The target is the N-terminal domain of a type I restriction enzyme HsdR protein from Rikenellaceae, or possibly one domain of that protein.

Target sequence: MNYPTLNFPSIQLRARRSVGGRTEVYDKVRAKWLVLTPEEWVRQHVVDFMLTQCGFLPQQIVEEYPVGINGMSQRADIVALDCNARPYVVVECKEPGVKICDDVLRQVVRYNSILGCEYIVITNGITTYGYHREGNSYTPIDAFPHQRA

Starting binder, the first baseline: MLTKEEFLKLAEKKYPKEFKAYAEVIKKIFATQLPKEIKIEVAEIKLDRLFNRVLNGEFSFYDIDEDDEDEFILRQR

Predicted structure:
């Protein structure tokens, strides 16, 4: 498995060995130990960035946010809520080796048709794309979305 | 073994600020225009996170001993 240096600020993760020798890391938002994978490495960096650099509080972050209807079990990786608990930013994380392509963008836009977030973000930890939603149109942004004052 | 109801009563008594934050978020979620099924699932996610925080020692109702010698800090270079 590959846990490269990412284009996010360095973080310090609590880690331990599980039964079976797998490395686990502590997710402070979900308050549980998770098996470390390359995608989880990216997700933990993104969550920490949102908490330490973007002004979000832990209670504003929901991971594995439900977007499925009609019994479909579909979940967005990370949703940040605004001060009224409305979905505000949706973030999709991929492992560093995955190229961010149009299929990933279409997936996130589909989730956002339900959520209505003002911003979408897609990242593999190396390359990050963000968009601002106006109606049904998305315009690229040049900075990761911050908590609305 | 605590039920979720028993846990919430204990959390309100011992950790009133955290419980208040949870309750306020839940109230606001249900005021949104999202489908009811999604609101319920998000509320359950938030409840589970609060429960997990107690179990994993962020704020414990009980003295839970973990072997701190098995933990280490992982960081990118």
């Amino acid at each position: 498995m590959n846990y490269p240096t990412l284009n996010f600020p360095s973080i310090q993760l609590r880690a331990r060995r599980s039964v079976g020798g797998r490395t686990e890391v502590y997710d402070k938002v979900r308050a549980k130990w998770l098996v470390l994978t390359p995608e989880e490495w990216v997700r933990q960096h993104v969550v920490d960035f949102m908490l330490t650099q973007c002004g979000f509080l832990p209670q504003q972050i929901v991971e594995e946010y439900p977007v499925g209807i009609n019994g479909m079990s579909q979940r967005a990786d990370i949703v940040a809520l605004d001060c009224n608990a409305r979905p505000y930013v949706v973030v999709e994380c991929k492992e560093p080796g995955v190229k961010i392509c149009d299929d990933v963008l279409r997936q996130v836009v589909r989730y956002n048709s339900i959520l209505g977030c003002e911003y979408i973000v897609i990242t593999n930890g190396i390359t990050t794309y963000g968009y601002h939603r106006e109606g049904n149109s998305y315009t690229p942004i040049d900075a990761f979305p911050h908590q609305r004052a | 073994m605590l039920t979720k109801e028993e846990f919430l009563k204990l959390a309100e008594k011992k950790y009133p600020k955290e419980f208040k934050a949870y309750a306020e978020v839940i109230k606001k979620i249900f005021a949104t225009q999202l489908p009811k099924e999604i609101k319920i699932e998000v509320a359950e996610i938030k409840l589970d996170r609060l429960f997990n925080r107690v179990l994993n020692g962020e704020f414990s109702f009980y003295d839970i001993d973990e072997d701190d010698e098995d933990e280490f800090i992982l960081r990118q270079r």

Every structure and every verdict on binding in this text was computed; none was measured at the bench.

The first candidate carried the swap I38K, in helix 3 of the binder. It was predicted to bind worse than the baseline, which therefore stayed in place. In the baseline, I38 rested against the target's Y65, a greasy side chain beside an aromatic ring. With K38 the model found no placement it could trust, so no new contacts can be described. The likely problem is that lysine put a charge where an oily surface had been.

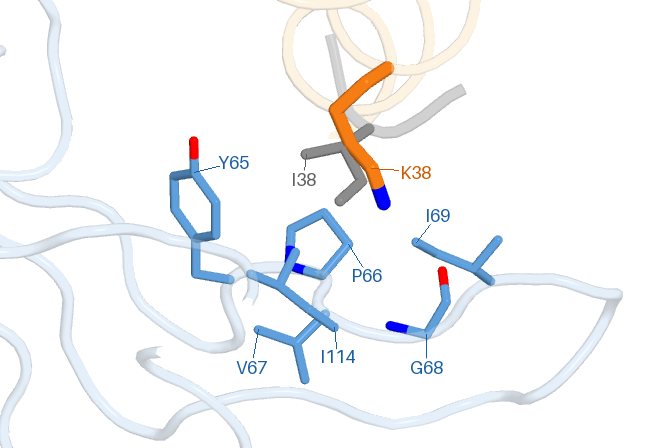
I38K, with the old side chain in gray, the new one in orange and the target's residues, including Y65 and P66, in blue, laid onto the earlier design's pose. The close-ups each come from a single predicted structure, whose polar contacts are dashed; some don't hold up in repeat predictions, and the text doesn't count them.

Further along helix 3, the next candidate made the swap N56M. Predicted binding was reduced, and the baseline was kept. N56 had used its side chain to hydrogen-bond to the backbone of the target's A31. The complex with M56 could not be modelled reliably. Methionine is similar in length but lacks asparagine's polar amide, so the loss of that hydrogen bond probably contributed.

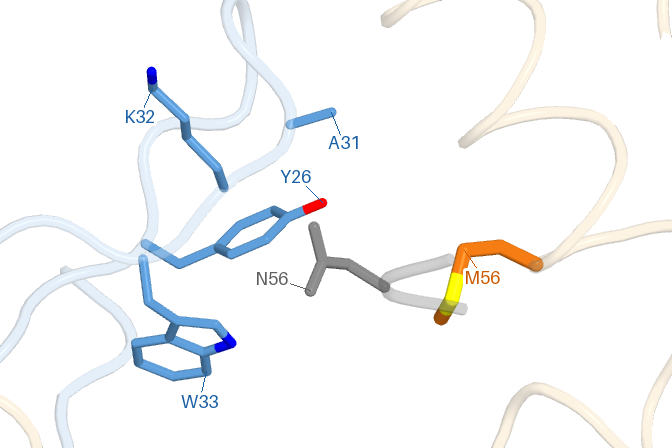
N56M near the target's Y26, A31, K32 and W33, laid onto the earlier design's pose.

Two swaps came together in the following candidate, R49K/L74V: one in helix 3, the other in the binder's strand. The pair scored below the baseline and was dropped. Before the change, R49 lay along the target's V29 and R30, while L74 paired backbone to backbone with L13 and set its side chain against W41. Afterwards the predicted pose was too uncertain to read at either site. Both swaps were conservative, one keeping the positive charge and the other keeping a hydrophobic side chain. The contacts do not say which of them did the damage, or why.

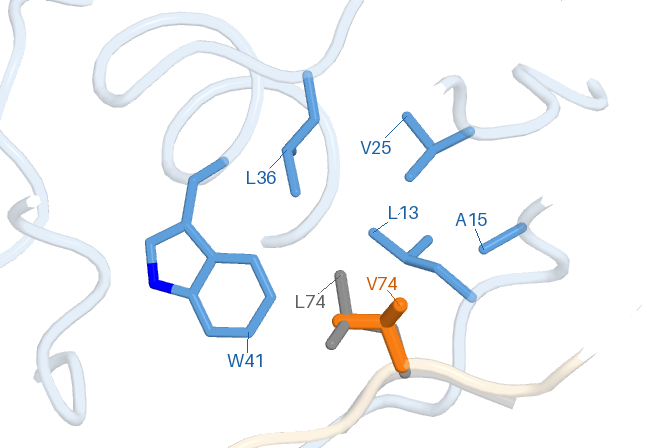
L74V beside the target's L13, A15, V25, L36 and W41.

The candidate E41M/E66I replaced two acids, one in helix 3 and one in a loop. It was predicted to be harmful, so the baseline did not change. E41 had leaned on the target's P66, whereas E66 had no steady partner on the target. Neither new side chain could be placed with confidence. Together the swaps removed two negative charges and added two hydrophobic groups, which may have suited this surface poorly, but the result cannot be assigned to either position alone.

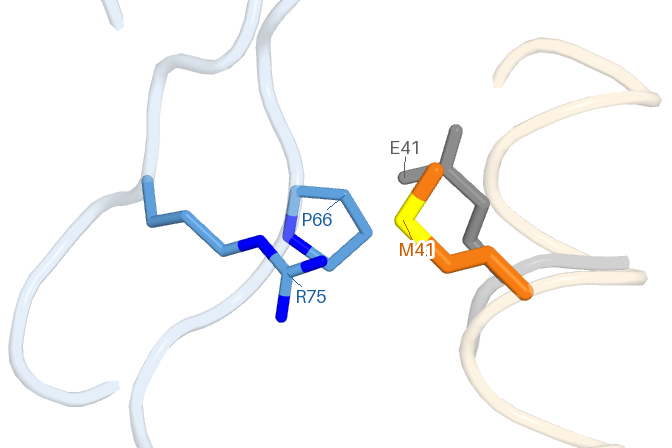
E41M with the target's P66 and R75, laid onto the earlier design's pose.

Next came L34K, in the loop that leads into helix 3. This swap was predicted to destabilize the complex, and the baseline again held. L34 had covered the target's P87, a contact between two nonpolar side chains. No dependable position emerged for K34. A plausible reading is that a charged lysine was a poor substitute for leucine next to proline, much as lysine had been at position 38.

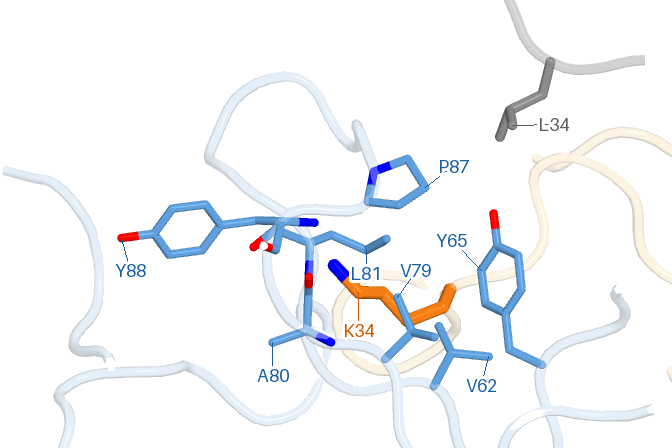
L34K near the target's V62, Y65, L81 and P87, laid onto the earlier design's pose.

The candidate I29F/E37F placed a phenylalanine in helix 2 and another at the start of helix 3. It was predicted to bind worse than the baseline and was not carried forward. The original side chains had done little at the interface: I29 only grazed the target's A85, and E37 skimmed the stretch from G68 to G71. The model was unsure how the altered binder would sit. Two bulky aromatic rings at the edge of the contact may have been hard to fit, though the pair leaves open which one mattered.

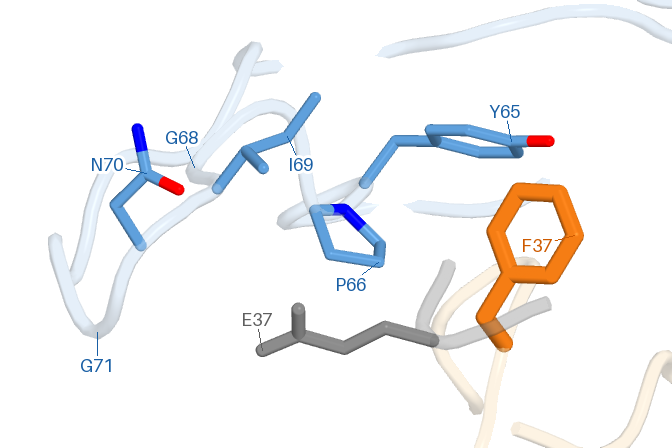
E37F near the target's Y65, P66, G68, I69, N70 and G71, laid onto the earlier design's pose.

Q33E changed a loop residue just before helix 3. The candidate scored far above the baseline and replaced it, so every later candidate carried E33. Neither the old glutamine nor the new glutamate had a steady contact with the target. The swap added a negative charge in place of a neutral amide, but nothing in the contacts shows how that led to so large a predicted gain. It is best kept as an unexplained result.

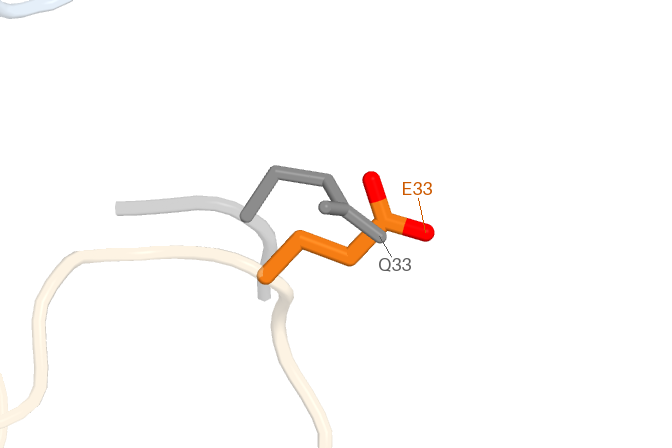
Q33E in the binder, with no target residue close enough to be drawn.

With E33 in place, the next candidate tested N52E in helix 3. Its predicted binding was reduced, and the swap was discarded. N52 had hydrogen-bonded through its side chain to the backbone of the target's R30 and rested on A31. E52 kept only a light touch on A31. Nearby, the binder's I45 lost its contact with V62, and the side chains of R49 and N56 lost their hydrogen bonds to the backbones of V29 and A31. A longer, charged side chain probably fitted this spot less well than the compact, neutral amide.

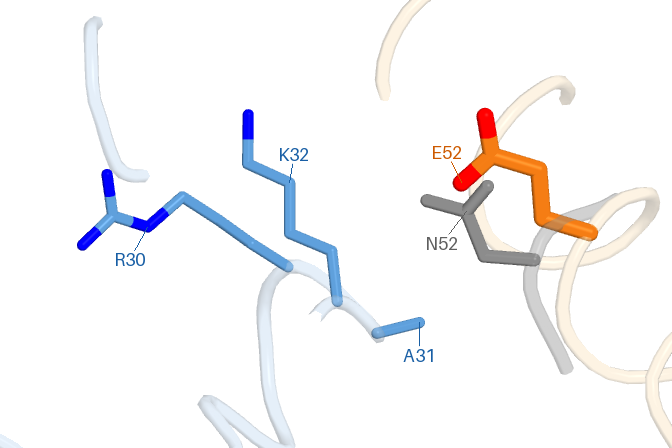
N52E beside the target's R30, A31 and K32.

L74T returned to the binder's strand. Here predicted binding was essentially unchanged, and the baseline stayed as it was. L74 had paired with the backbone of the target's L13 and nestled against A15 and W41; T74 had only a faint contact with I11. Its neighbors lost ground as well: E71 gave up its salt bridge with R14 and its contact with W33, and F72 gave up its backbone pairing with A15. Such losses would usually be expected to cost something, so the contacts do not explain the level score.

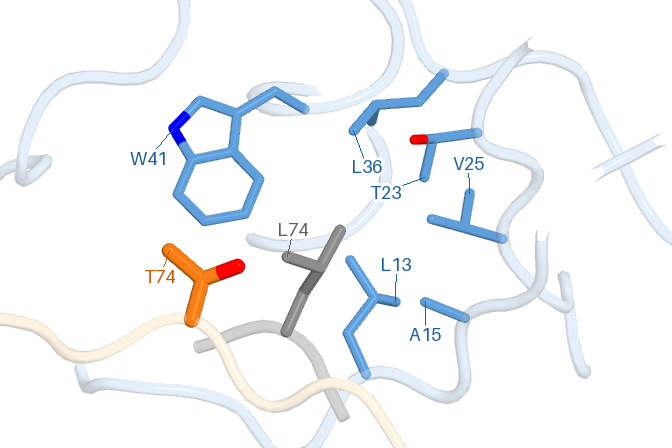
L74T with the target's L13, A15, T23, V25, L36 and W41.

In the middle of helix 3, V42W exchanged a small hydrophobic residue for the largest aromatic one. The candidate was predicted to bind far worse, and the baseline was retained. V42 had fitted against the target's Y65 and P66. Once tryptophan was there, the modelled complex lost its definition. Since both residues are hydrophobic, size is the more likely culprit: the space that suited valine may have been too tight for W42.

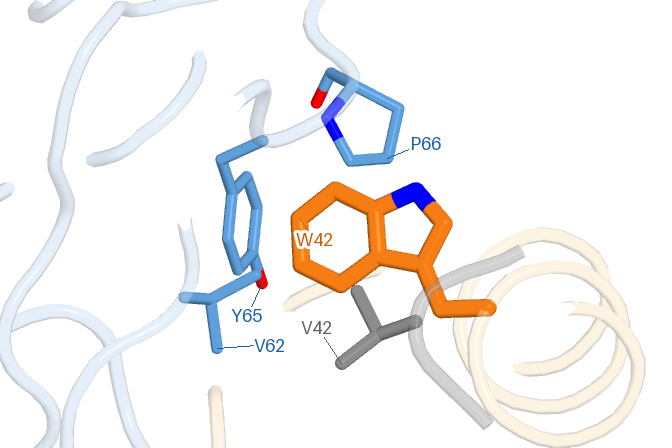
V42W near the target's V62, Y65 and P66, laid onto the earlier design's pose.

The candidate T32F/N52D combined a loop swap with another acid at position 52. It scored far below the baseline and went no further. T32 had made light contact with the target's N84, A85 and R86, while N52 held the backbone of R30 and lay on A31. Neither replacement settled into a believable position. The aspartate again exchanged a neutral amide for a negative charge, which may have hurt as it seemed to with E52, but the share due to F32 is unknown.

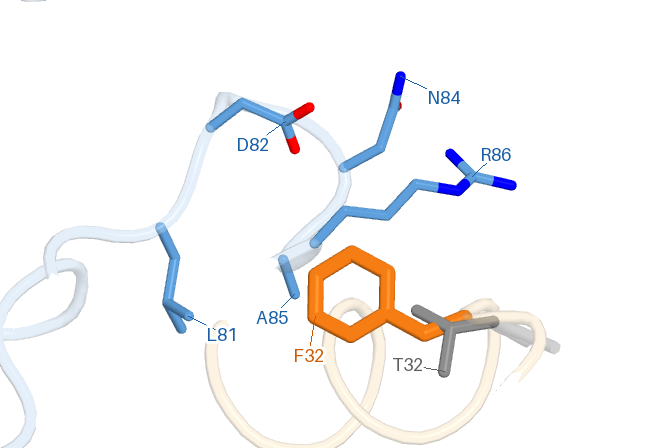
T32F near the target's L81, D82, N84, A85 and R86, laid onto the earlier design's pose.

I29P put a proline into helix 2. The swap was predicted to be strongly harmful, and the baseline remained in use. I29 had made only slight contact with the target's A85, so little was at stake in the interface itself. The model could no longer dock the binder with any certainty. Proline disrupts helices, and the likeliest explanation is damage to the binder's own fold rather than the loss of one weak contact.

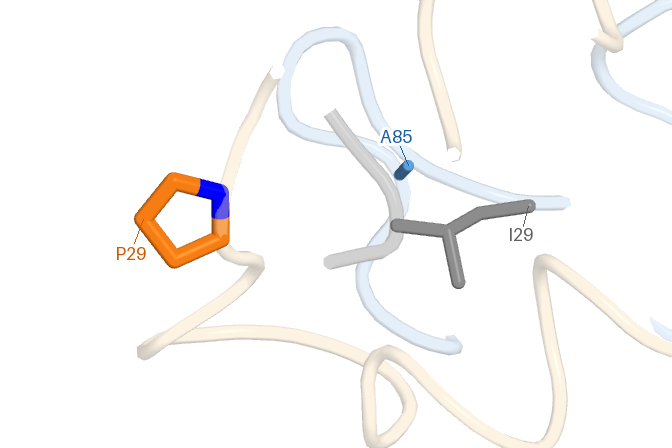
I29P near the target's A85, laid onto the earlier design's pose.

At the binder's C-terminal end, R77T was predicted to be harmless: the candidate scored level with the baseline, which was left unchanged. R77 had brushed the target's T5, and T77 did much the same. The swap removed a positive charge and shortened the side chain, yet the contact hardly altered. That fits a position where the side chain contributes little.

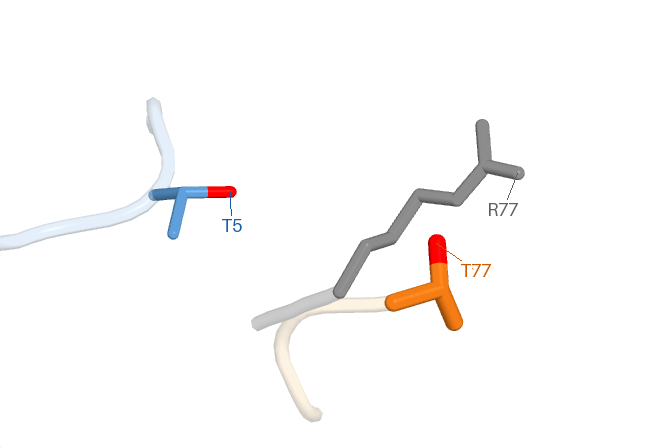
R77T beside the target's T5.

K28Y/Q76M altered two residues that both had polar contacts with the target. The candidate was predicted to bind far worse, and neither swap was kept. The binder's K28, in helix 2, had hydrogen-bonded to the backbone of C83 and rested on N84. Q76, in the C-terminal loop, had hydrogen-bonded through its side chain to the backbones of L6 and F8, and its own backbone had bonded to S10; it also lay against T5, L6, S10 and W41. No trustworthy arrangement was found for Y28 or M76. Losing the charged amine and the polar amide together may explain the fall, but the two effects cannot be separated.

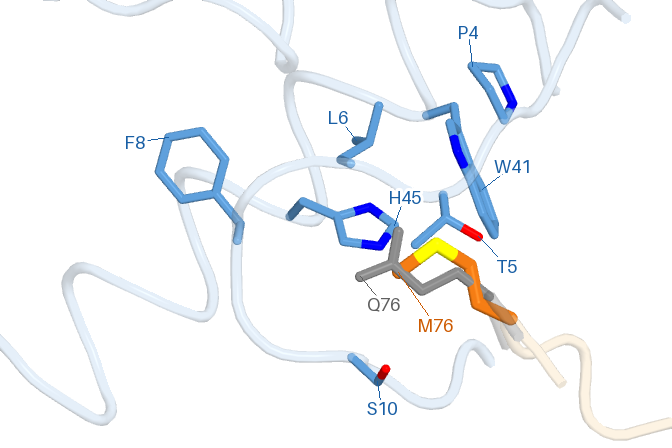
Q76M with the target's P4, T5, L6, F8, S10, W41 and H45.

The candidate R49N/F72Y paired a helix 3 swap with one in the strand. It was predicted to bind far better and became the new baseline, so N49 and Y72 joined E33. R49 had hydrogen-bonded to the backbones of the target's K28 and V29 and lain along V29 and R30; N49 made only light contacts there. Y72 kept the backbone pairing with A15 and the contacts with A15 and R16, but not the one with R17. Elsewhere, V42 gained V62, R53 gained a hydrogen bond to the backbone of the target's K28, and K46 lost one to the backbone of Q59. Removing a positive charge close to the target's K28 and R30 may have eased repulsion, though the gain belongs to the pair and cannot be divided.

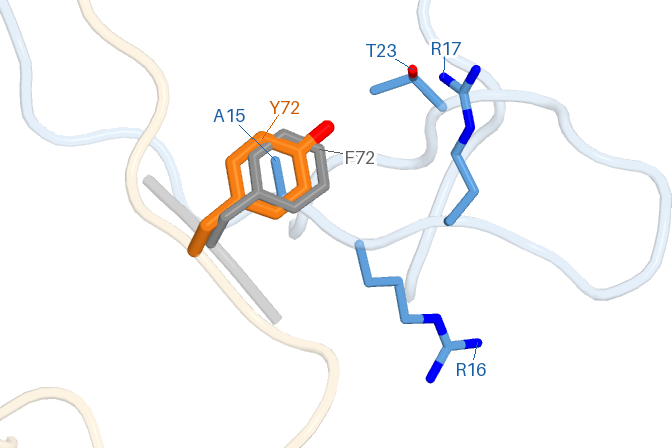
F72Y with the target's A15, R16, R17 and T23.

R77N, tested on this improved baseline, revisited the C-terminal end. Predicted binding did not change appreciably, and the baseline was kept. R77 had only grazed the target's T5, while N77 formed a hydrogen bond to T5 through its own backbone. In addition, A21 came to rest on Q59, and Q76 gained both a hydrogen bond and packing with H45. These extra contacts brought no predicted advantage, for reasons the model does not reveal.

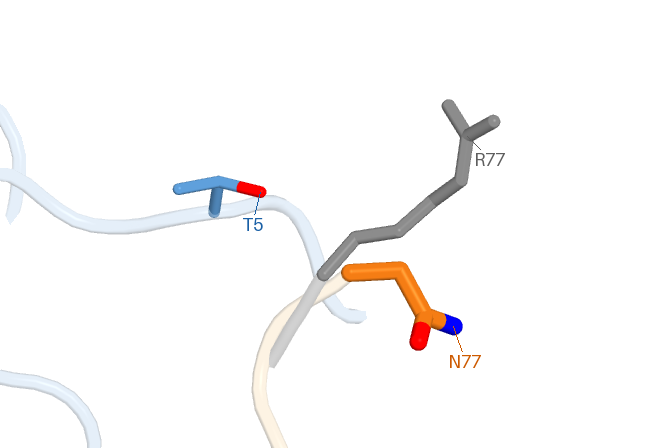
R77N beside the target's T5.

I29L/Q76N combined a mild swap in helix 2 with a shorter amide in the C-terminal loop. The candidate was predicted to bind about as well as the baseline, and it was not adopted. L29 touched A85 as lightly as I29 had. N76 kept its contacts with T5 and W41 and hydrogen-bonded to T5, but no longer reached the backbones of L6 and F8; A21 gained a contact with Q59. Keeping an amide at position 76 may have helped to limit the cost of shortening it.

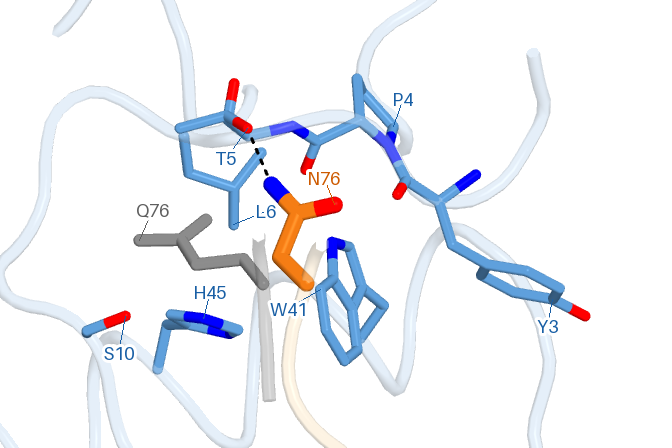
Q76N with the target's Y3, P4, T5, L6, S10, W41 and H45.

The best design overall was therefore the starting binder with Q33E, R49N and F72Y, predicted to bind far better than the start.

Final binder sequence: MLTKEEFLKLAEKKYPKEFKAYAEVIKKIFATELPKEIKIEVAEIKLDNLFNRVLNGEFSFYDIDEDDEDEYILRQR

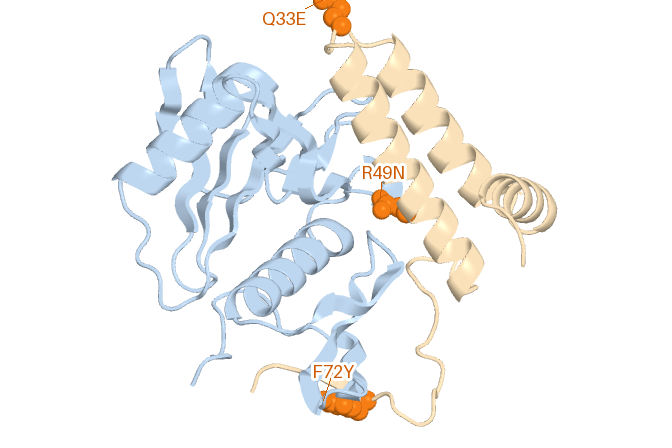
The whole final complex, with the target in pale blue, the binder in pale orange and the side chains that differ from the start as orange spheres.

Taken together, the predictions favor a binder that presents a hydrophobic face from helix 3 to this target. I38 and V42 sit against Y65 and P66, with V42 also reaching V62, and L34 covers P87. These positions appear to want nonpolar side chains of moderate size. Lysine was unfavorable at 34 and 38, and tryptophan was strongly unfavorable at 42.

Farther along the helix, the need is for compact, neutral amides. N52 and N56 reach the backbones of R30 and A31. Glutamate at 52 and methionine at 56 each lowered the predicted binding, and aspartate at 52 was part of a much worse pair. At 49, asparagine belonged to a strongly improved pair, while lysine belonged to a poorer one; that favors giving up the positive charge, without proving it.

The strand pairs with A15 and L13 through its backbone. An aromatic residue at 72 suits the model, with tyrosine part of the improved pair, and threonine at 74 was tolerated despite its lost contacts. At 76, an amide looks safer than methionine, although both were tested alongside other swaps. Position 77 was tolerant.

Two cautions concern residues with little or no contact. Proline at 29, within a helix, is best avoided, and glutamate at 33 is worth keeping even though its large predicted benefit has no visible cause at the interface.